# Designing a minibinder for phosphoenolpyruvate carboxylase

The target is phosphoenolpyruvate carboxylase from Gammaproteobacteria.

Target sequence: QDNCQQNLPLHIAPVRFASWMGGDRDGNPNVTHQITQEVLWLSRWQAADLYLRDIENLRWELSIQSCSEEMVQAIGSPHPEPYREYLRATRERLKATRHWLAQRLQGLEADDSNVIKSKDELLQPLLLCYRSLIDSNLPEIANGQLLDFFYRVNCFGIVLL

Starting binder: SSIAEILAEMNELLEDLAKRAKSSDDEEDIEILLISMKILKRLIAALQKINAEEEERERERRR

Structure prediction before any mutation:
């Protein structure tokens, strides 16, 4: 499959189950359409859940005031904690995505207007933070947890398989 | 690789979700975790049935 630079998370078991089912298990009465669908949605739910935890950790860690002019423009004004403020929107979209997936798992219709629908929608905010930290002469911070998270999102996405 | 490894990982996930649901003080978070646990339990049971069928086929093949 994909050879990412980062180690794969050990707790993406639904993805491994989905991959296994995609092999030569066609016709097995226990591999139903409902099970297939639930595995795919649960995989996406787990990815969103893990990224939400990653975003909260980043927001907690990035209590830095120094930022690029690009970041100020993205927020709309100077801010004492620009990274925390900027990533607030991403956090809310991850919460909405996780909630939407939980509703779908229950067989309910749910509003998807704030749902993250591609990995680029996660990657772009992280890239802006990265550029801002480099511009602020903070490469050790940029190349820490932020870069690790970026690579995980790039490798696993939020729309799996 | 093997169904047994996938089952072990799914059970580990289930235990993690259960611990988080017990320790959380956010009612919305608890509700979402419980929904996911319910589905995961159903999937574990389904995979256990598939695994039992595969083991039976292996034994028949060795005859």
């Amino acid at each position: 499959q994909d050879n990412c630079q980062q180690n794969l998370p050990l707790h993406i078991a639904p993805v491994r189950f989905a991959s296994w089912m995609g092999g030569d298990r066609d016709g097995n009465p226990n591999v139903t359409h409902q099970i297939t669908q639930e595995v795919l949605w649960l995989s996406r739910w787990q990815a969103a859940d893990l990224y939400l935890r990653d975003i909260e950790n980043l927001r907690w860690e990035l209590s830095i005031q120094s930022c690029s002019e690009e970041m100020v423009q993205a927020i709309g004004s100077p801010h004492p904690e620009p990274y925390r403020e900027y990533l607030r929107a991403t956090r809310e979209r991850l919460k909405a995505t996780r909630h939407w997936l939980a509703q779908r798992l229950q067989g309910l219709e749910a509003d998807d207007s704030n749902v993250i629908k591609s990995k680029d929608e996660l990657l772009q905010p992280l890239l802006l933070c990265y550029r801002s930290l480099i511009d602020s002469n903070l490469p050790e911070i940029a190349n820490g947890q932020l870069l690790d998270f970026f690579y995980r999102v790039n490798c696993f996405g939020i729309v799996l398989l | 690789s093997s169904i047994a490894e996938i089952l072990a990982e799914m059970n580990e996930l289930l235990e993690d979700l259960a611990k988080r649901a017990k320790s959380s003080d956010d009612e919305e978070d608890i509700e979402i975790l419980l929904i996911s646990m319910k589905i995961l339990k159903r999937l574990i049971a389904a995979l256990q049935k598939i695994n039992a069928e595969e083991e039976e086929r292996e034994r028949e093949r060795r005859r």

Every structure and outcome here is computed, and none is measured.

## The edges of the interface

Problem: Does I3L with E53A improve predicted binding over the starting design?

Solution: No, it is on par and is not kept. Binder L3 still rests on target W20 and adds F17. Binder A53 loses the hydrogen bond to target N30, while binder E54 gains one to N28, so the changes may offset each other.

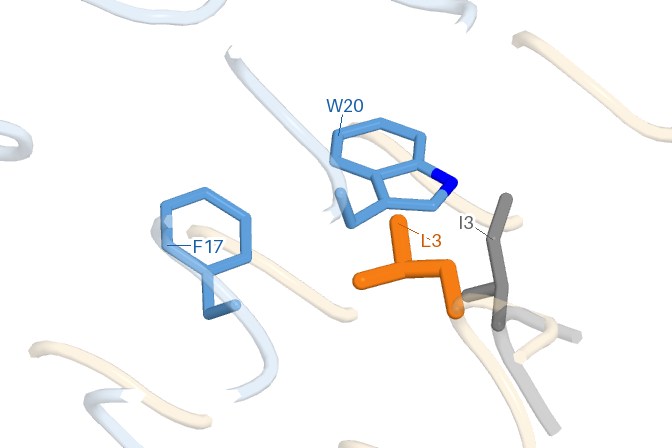
I3L beside target F17 and W20, with the old side chain gray, the new orange and target residues blue. Each close-up shows one of several predicted models, with close polar atoms joined by dashes; some don't hold up in repeat predictions, and the text doesn't count them.

Problem: Predict the effect of R20I with K49A on complex formation.

Solution: It is predicted to be strongly disfavored, with no reliable binding mode. Binder R20, on the first helix, forms a salt bridge with target D49, and binder K49 touches target N30. Isoleucine cannot form that bridge, but either mutation could be responsible.

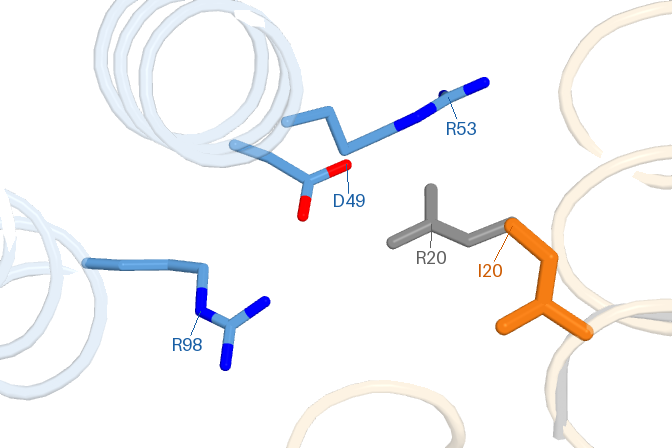
R20I overlaid on the earlier pose, near target D49, R53 and R98.

Problem: How does S1R change predicted affinity?

Solution: It falls sharply, and the binder's placement becomes uncertain. Binder S1, at the chain's tip, only grazes target R16 and W20. Repulsion from R16 is possible, but such slight contacts do not explain the size of the loss.

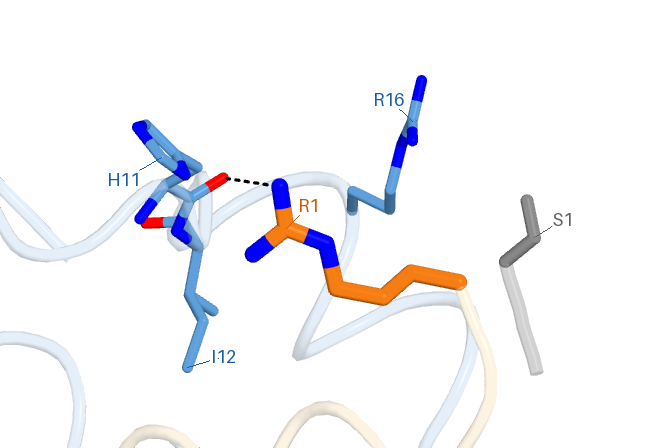
S1R near target H11, I12 and R16.

Problem: Is L17Y with E53I likely to strengthen binding?

Solution: No, the pair is predicted to weaken it. Binder Y17 lies against target W45 as leucine does, but binder L33 loses that contact. Binder I53 gives up the hydrogen bond to target N30, a loss tolerated with E53A, so crowding by tyrosine is a plausible cause.

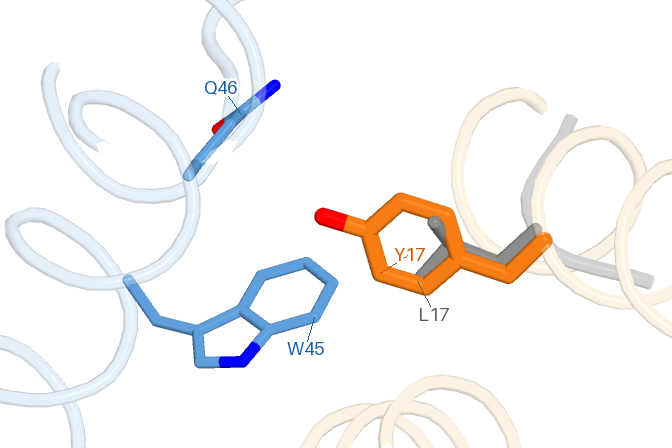
L17Y beside target W45 and Q46.

Problem: Should R42M be considered a gain-of-binding variant?

Solution: No, predicted binding drops steeply, leaving no dependable pose. Binder R42, on the second helix, pairs with target E38, which uncharged methionine cannot do. This lone mutation suggests that arginine matters here, though perhaps for more than its charge.

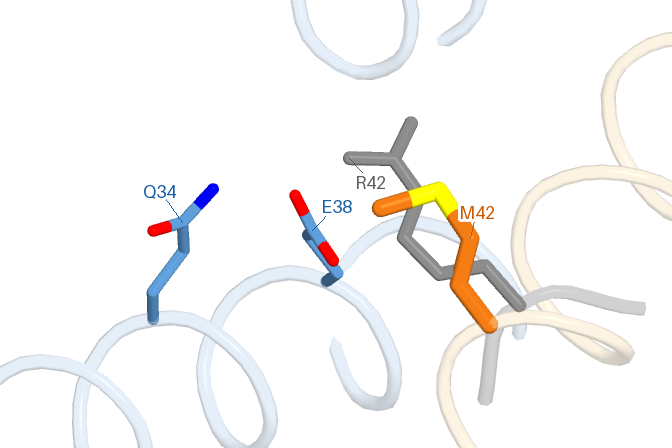
R42M near target Q34 and E38.

Problem: Is D16W an improvement over the running best?

Solution: No, it is predicted to be a large step backward, without a convincing complex. Binder D16 only brushes target R53. Tryptophan removes a complementary charge and adds bulk, but the contacts leave the cause unclear.

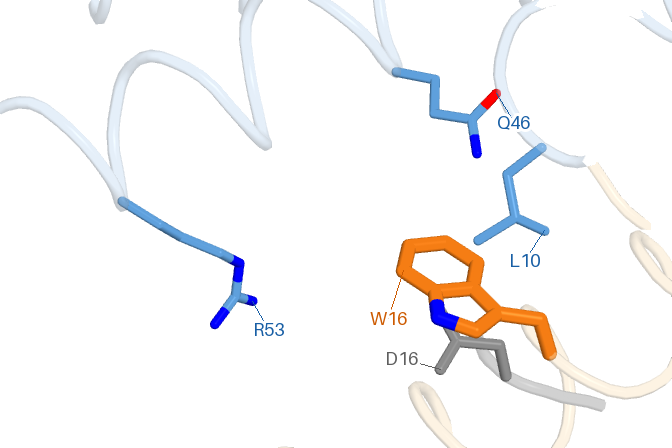
D16W near target L10, Q46 and R53.

## Around target W45 and the neighboring charges

Problem: Predict the effect of I32L with R42E on complex formation.

Solution: It is predicted to be disfavored. Binder L32 keeps target R98 and A102 but loses W45, and binder E42 replaces the bridge to target E38 with no lasting contact. This charge reversal accompanies a smaller loss than R42M does, so charge alone probably cannot explain position 42.

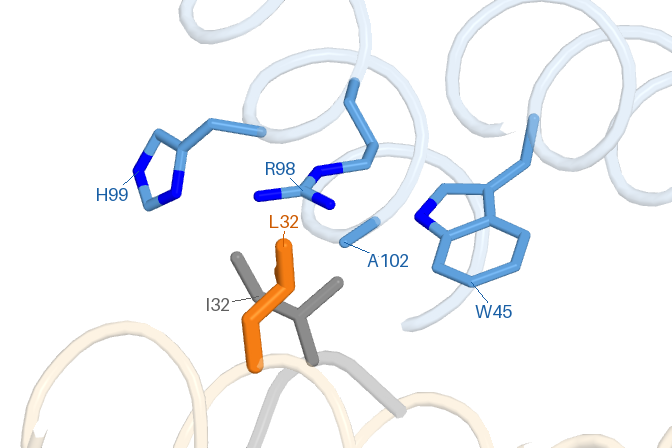
I32L among target W45, R98, H99 and A102.

Problem: How do E5I and I32Q together change predicted affinity?

Solution: It rises, and this becomes the running best. Binder Q32 gives up target A102 but stays against R98 and hydrogen-bonds to W45, suggesting that a polar amide suits this spot. Binder I5 loses the salt bridge to target R16. Neither mutation is tested alone, so the credit is unassigned.

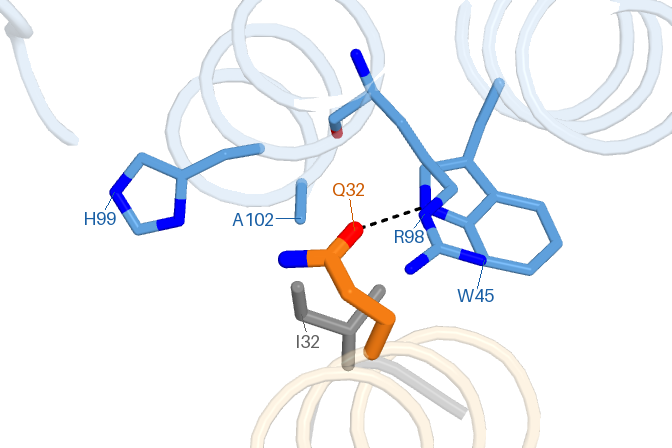
I32Q among target W45, R98, H99 and A102.

Problem: Are R20H, R42E and I50T together likely to strengthen binding?

Solution: No, they are predicted to weaken it greatly, and no trustworthy pose emerges. The binder gives up the arginines that pair with target D49 and E38, and the isoleucine lying on target N30 and V31. Any of these losses could contribute.

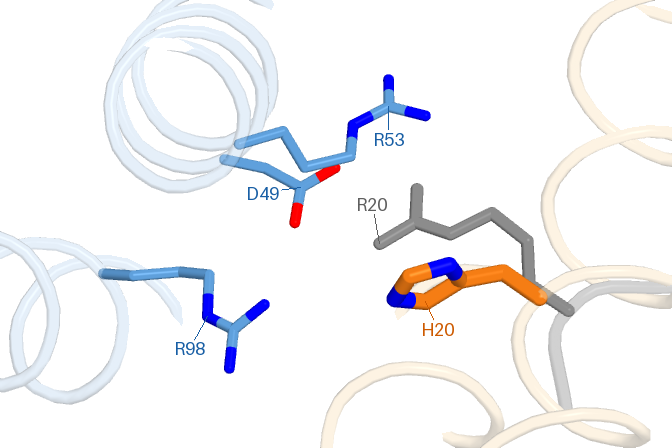
R20H overlaid on the earlier pose, near target D49, R53 and R98.

Problem: Should Q32E be considered a gain-of-binding variant?

Solution: No, it is predicted to be neutral, so glutamine stays. Binder E32 exchanges the hydrogen bond to target W45 for a salt bridge to R98 and a hydrogen bond to H99, apparently an even trade.

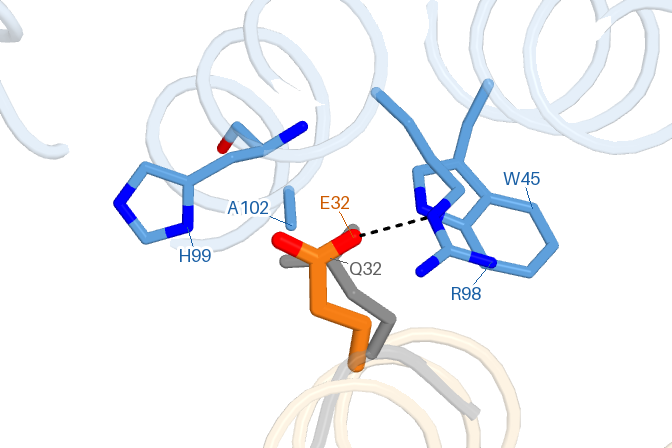
Q32E among target W45, R98, H99 and A102.

Problem: Is S36A an improvement over the running best?

Solution: Yes, it is a predicted improvement and is carried forward. Binder residue 36 sits against target W45 both before and after. Alanine probably helps by removing a hydroxyl from nonpolar surroundings and by favoring the helix.

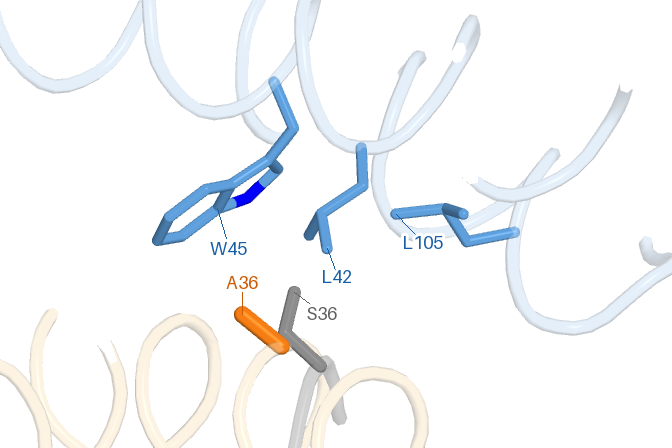
S36A beside target L42, W45 and L105.

Problem: Predict the effect of R20D with L40F on complex formation.

Solution: It is predicted to be strongly disfavored. Binder D20 bridges to target R53 instead of D49. Binder F40 keeps the contact with target L42, while binder L43 loses target I35. The new bridge may be a poor substitute, or the ring may be too bulky.

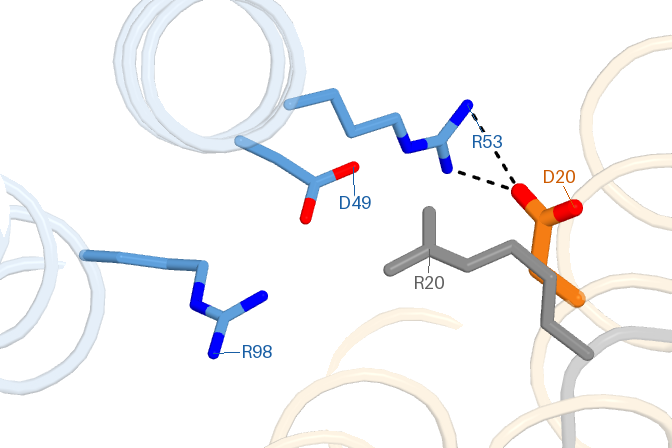
R20D near target D49, R53 and R98.

Problem: How do L13A, Q32R and L43E together change predicted affinity?

Solution: It falls sharply, with no reliable docking. Binder A13 shortens a side chain touching target Q46, and binder R32 puts positive charge near target R98. Binder E43 brings an acid to target I35, E38 and V39, where leucine fits. All three are plausible liabilities.

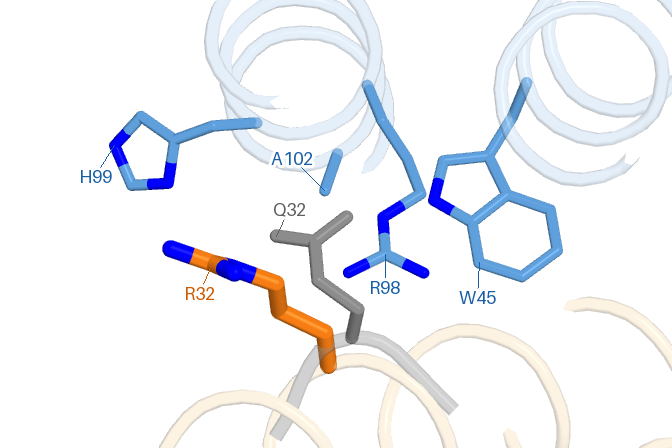
Q32R overlaid on the earlier pose, among target W45, R98, H99 and A102.

## From the aromatic patch to the charged rim

Problem: Is I6M with D29F likely to strengthen binding?

Solution: No, the pair is predicted to weaken it. Binder M6 retains isoleucine's contacts with target F17 and W20. Binder F29 touches target R98 but lacks aspartate's salt bridge, which may outweigh removing a like charge near target D49.

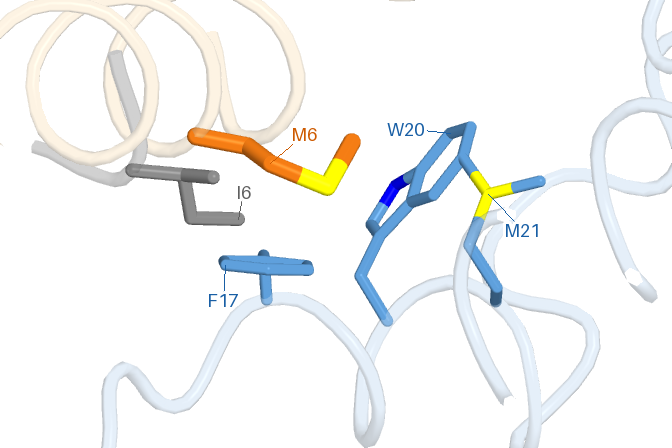
I6M beside target F17, W20 and M21.

Problem: Should M10Q with L47G be considered a gain-of-binding variant?

Solution: No, predicted binding is about the same, and the pair is set aside. Binder M10 hardly reaches target V39, whereas Q10 hydrogen-bonds to the backbone of target A13 and lies against F17. Binder G47 loses leucine's contact with F17 and may destabilize the helix, perhaps canceling a gain.

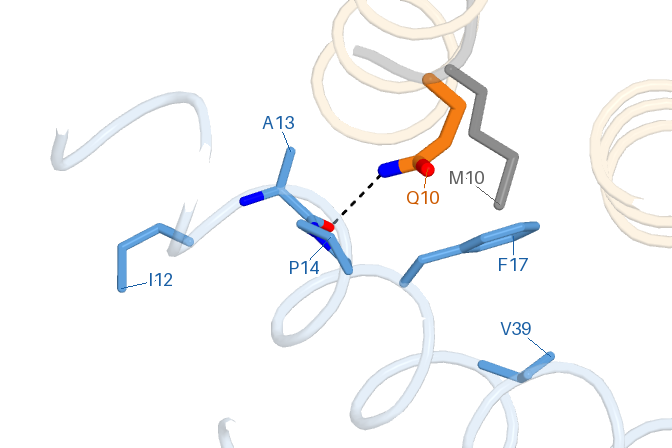
M10Q near target I12, A13, P14, F17 and V39.

Problem: Do I3L, M10Q and A46V together improve on the running best?

Solution: Yes, they are a predicted improvement, and all are kept. Binder Q10 again bonds to the target A13 backbone and touches F17, now with binder L47 intact. Binder L3 stays on target W20, and V46 offers target I35 more nonpolar surface than alanine. No single mutation can be credited.

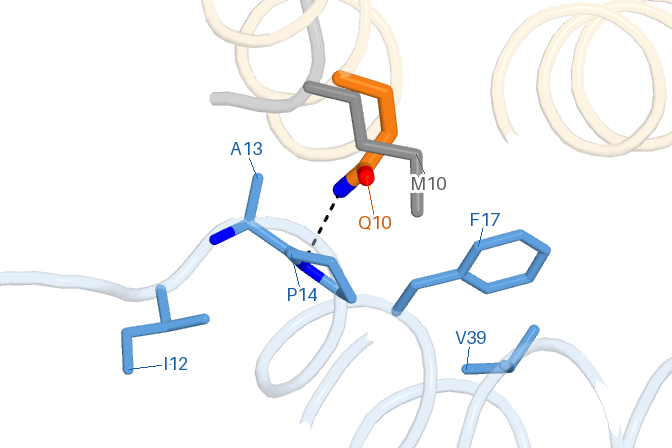
M10Q near target I12, A13, P14, F17 and V39.

Problem: Predict the effect of R20L with I35R on complex formation.

Solution: It is predicted to be strongly disfavored, with no credible pose. Binder L20 cannot pair with target D49, and binder R35 introduces a charge where isoleucine rests on target A102 and Q106. Every replacement of binder R20 accompanies a large loss, though always alongside other mutations.

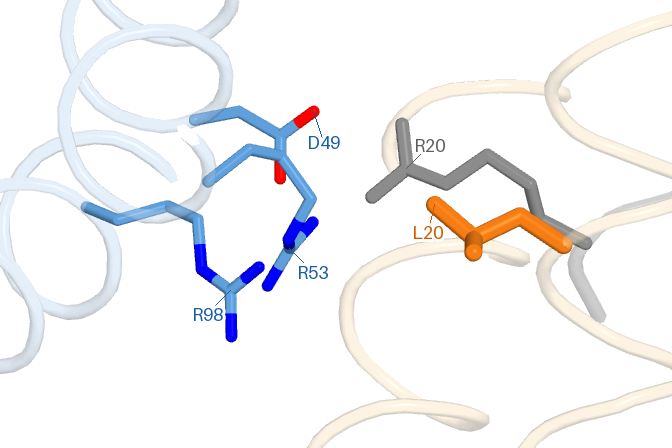
R20L overlaid on the earlier pose, near target D49, R53 and R98.

Problem: How do D29L, L33I and L43M together change predicted affinity?

Solution: It falls steeply. Binder L29 loses the bridge to target R98, and binder E28 swaps its bridge to target K95 for a hydrogen bond to H99. Binder M43 keeps target F17 and V39 but loses I35. Binder I33 sits closer to target W45, apparently without making up for these losses.

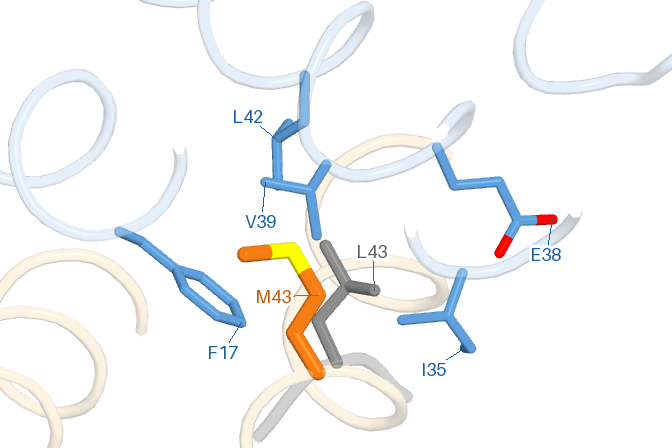
L43M among target F17, I35, E38, V39 and L42.

## What the predictions favor

The best design carries I3L, E5I, M10Q, I32Q, S36A and A46V. It has a confidently modeled interface and is predicted to bind far better than the start.

Final binder: SSLAIILAEQNELLEDLAKRAKSSDDEEDIEQLLIAMKILKRLIAVLQKINAEEEERERERRR

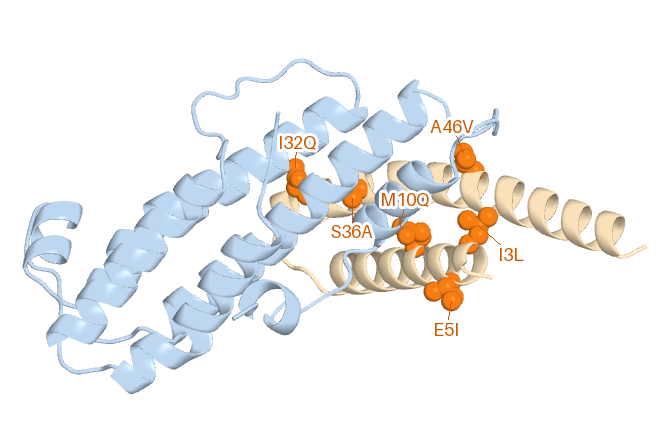
The final complex, with the target pale blue, the binder pale orange and side chains that differ from the start as orange spheres.

The predictions favor nonpolar side chains at binder positions 3, 6, 43, 46 and 47, covering target F17, W20, I35 and V39. Binder L13, I35, I39 and L40 extend the packing along both helices. Against target W45, they favor alanine at binder position 36 and keeping binder L17.

Polar groups appear useful where they have partners: glutamine at binder position 10 for the target A13 backbone, and glutamine or glutamate at 32 near target W45 and R98. The favored designs keep binder R20, D29 and R42, paired with target D49, R98 and E38 respectively, although only R42 is tested alone.

Avoid arginine at binder position 1, tryptophan at 16 and methionine at 42, each predicted to be very costly by itself. Combined mutations also argue, less directly, against larger rings at binder positions 17 and 40, charges at 35 and 43, and positive charge at 32.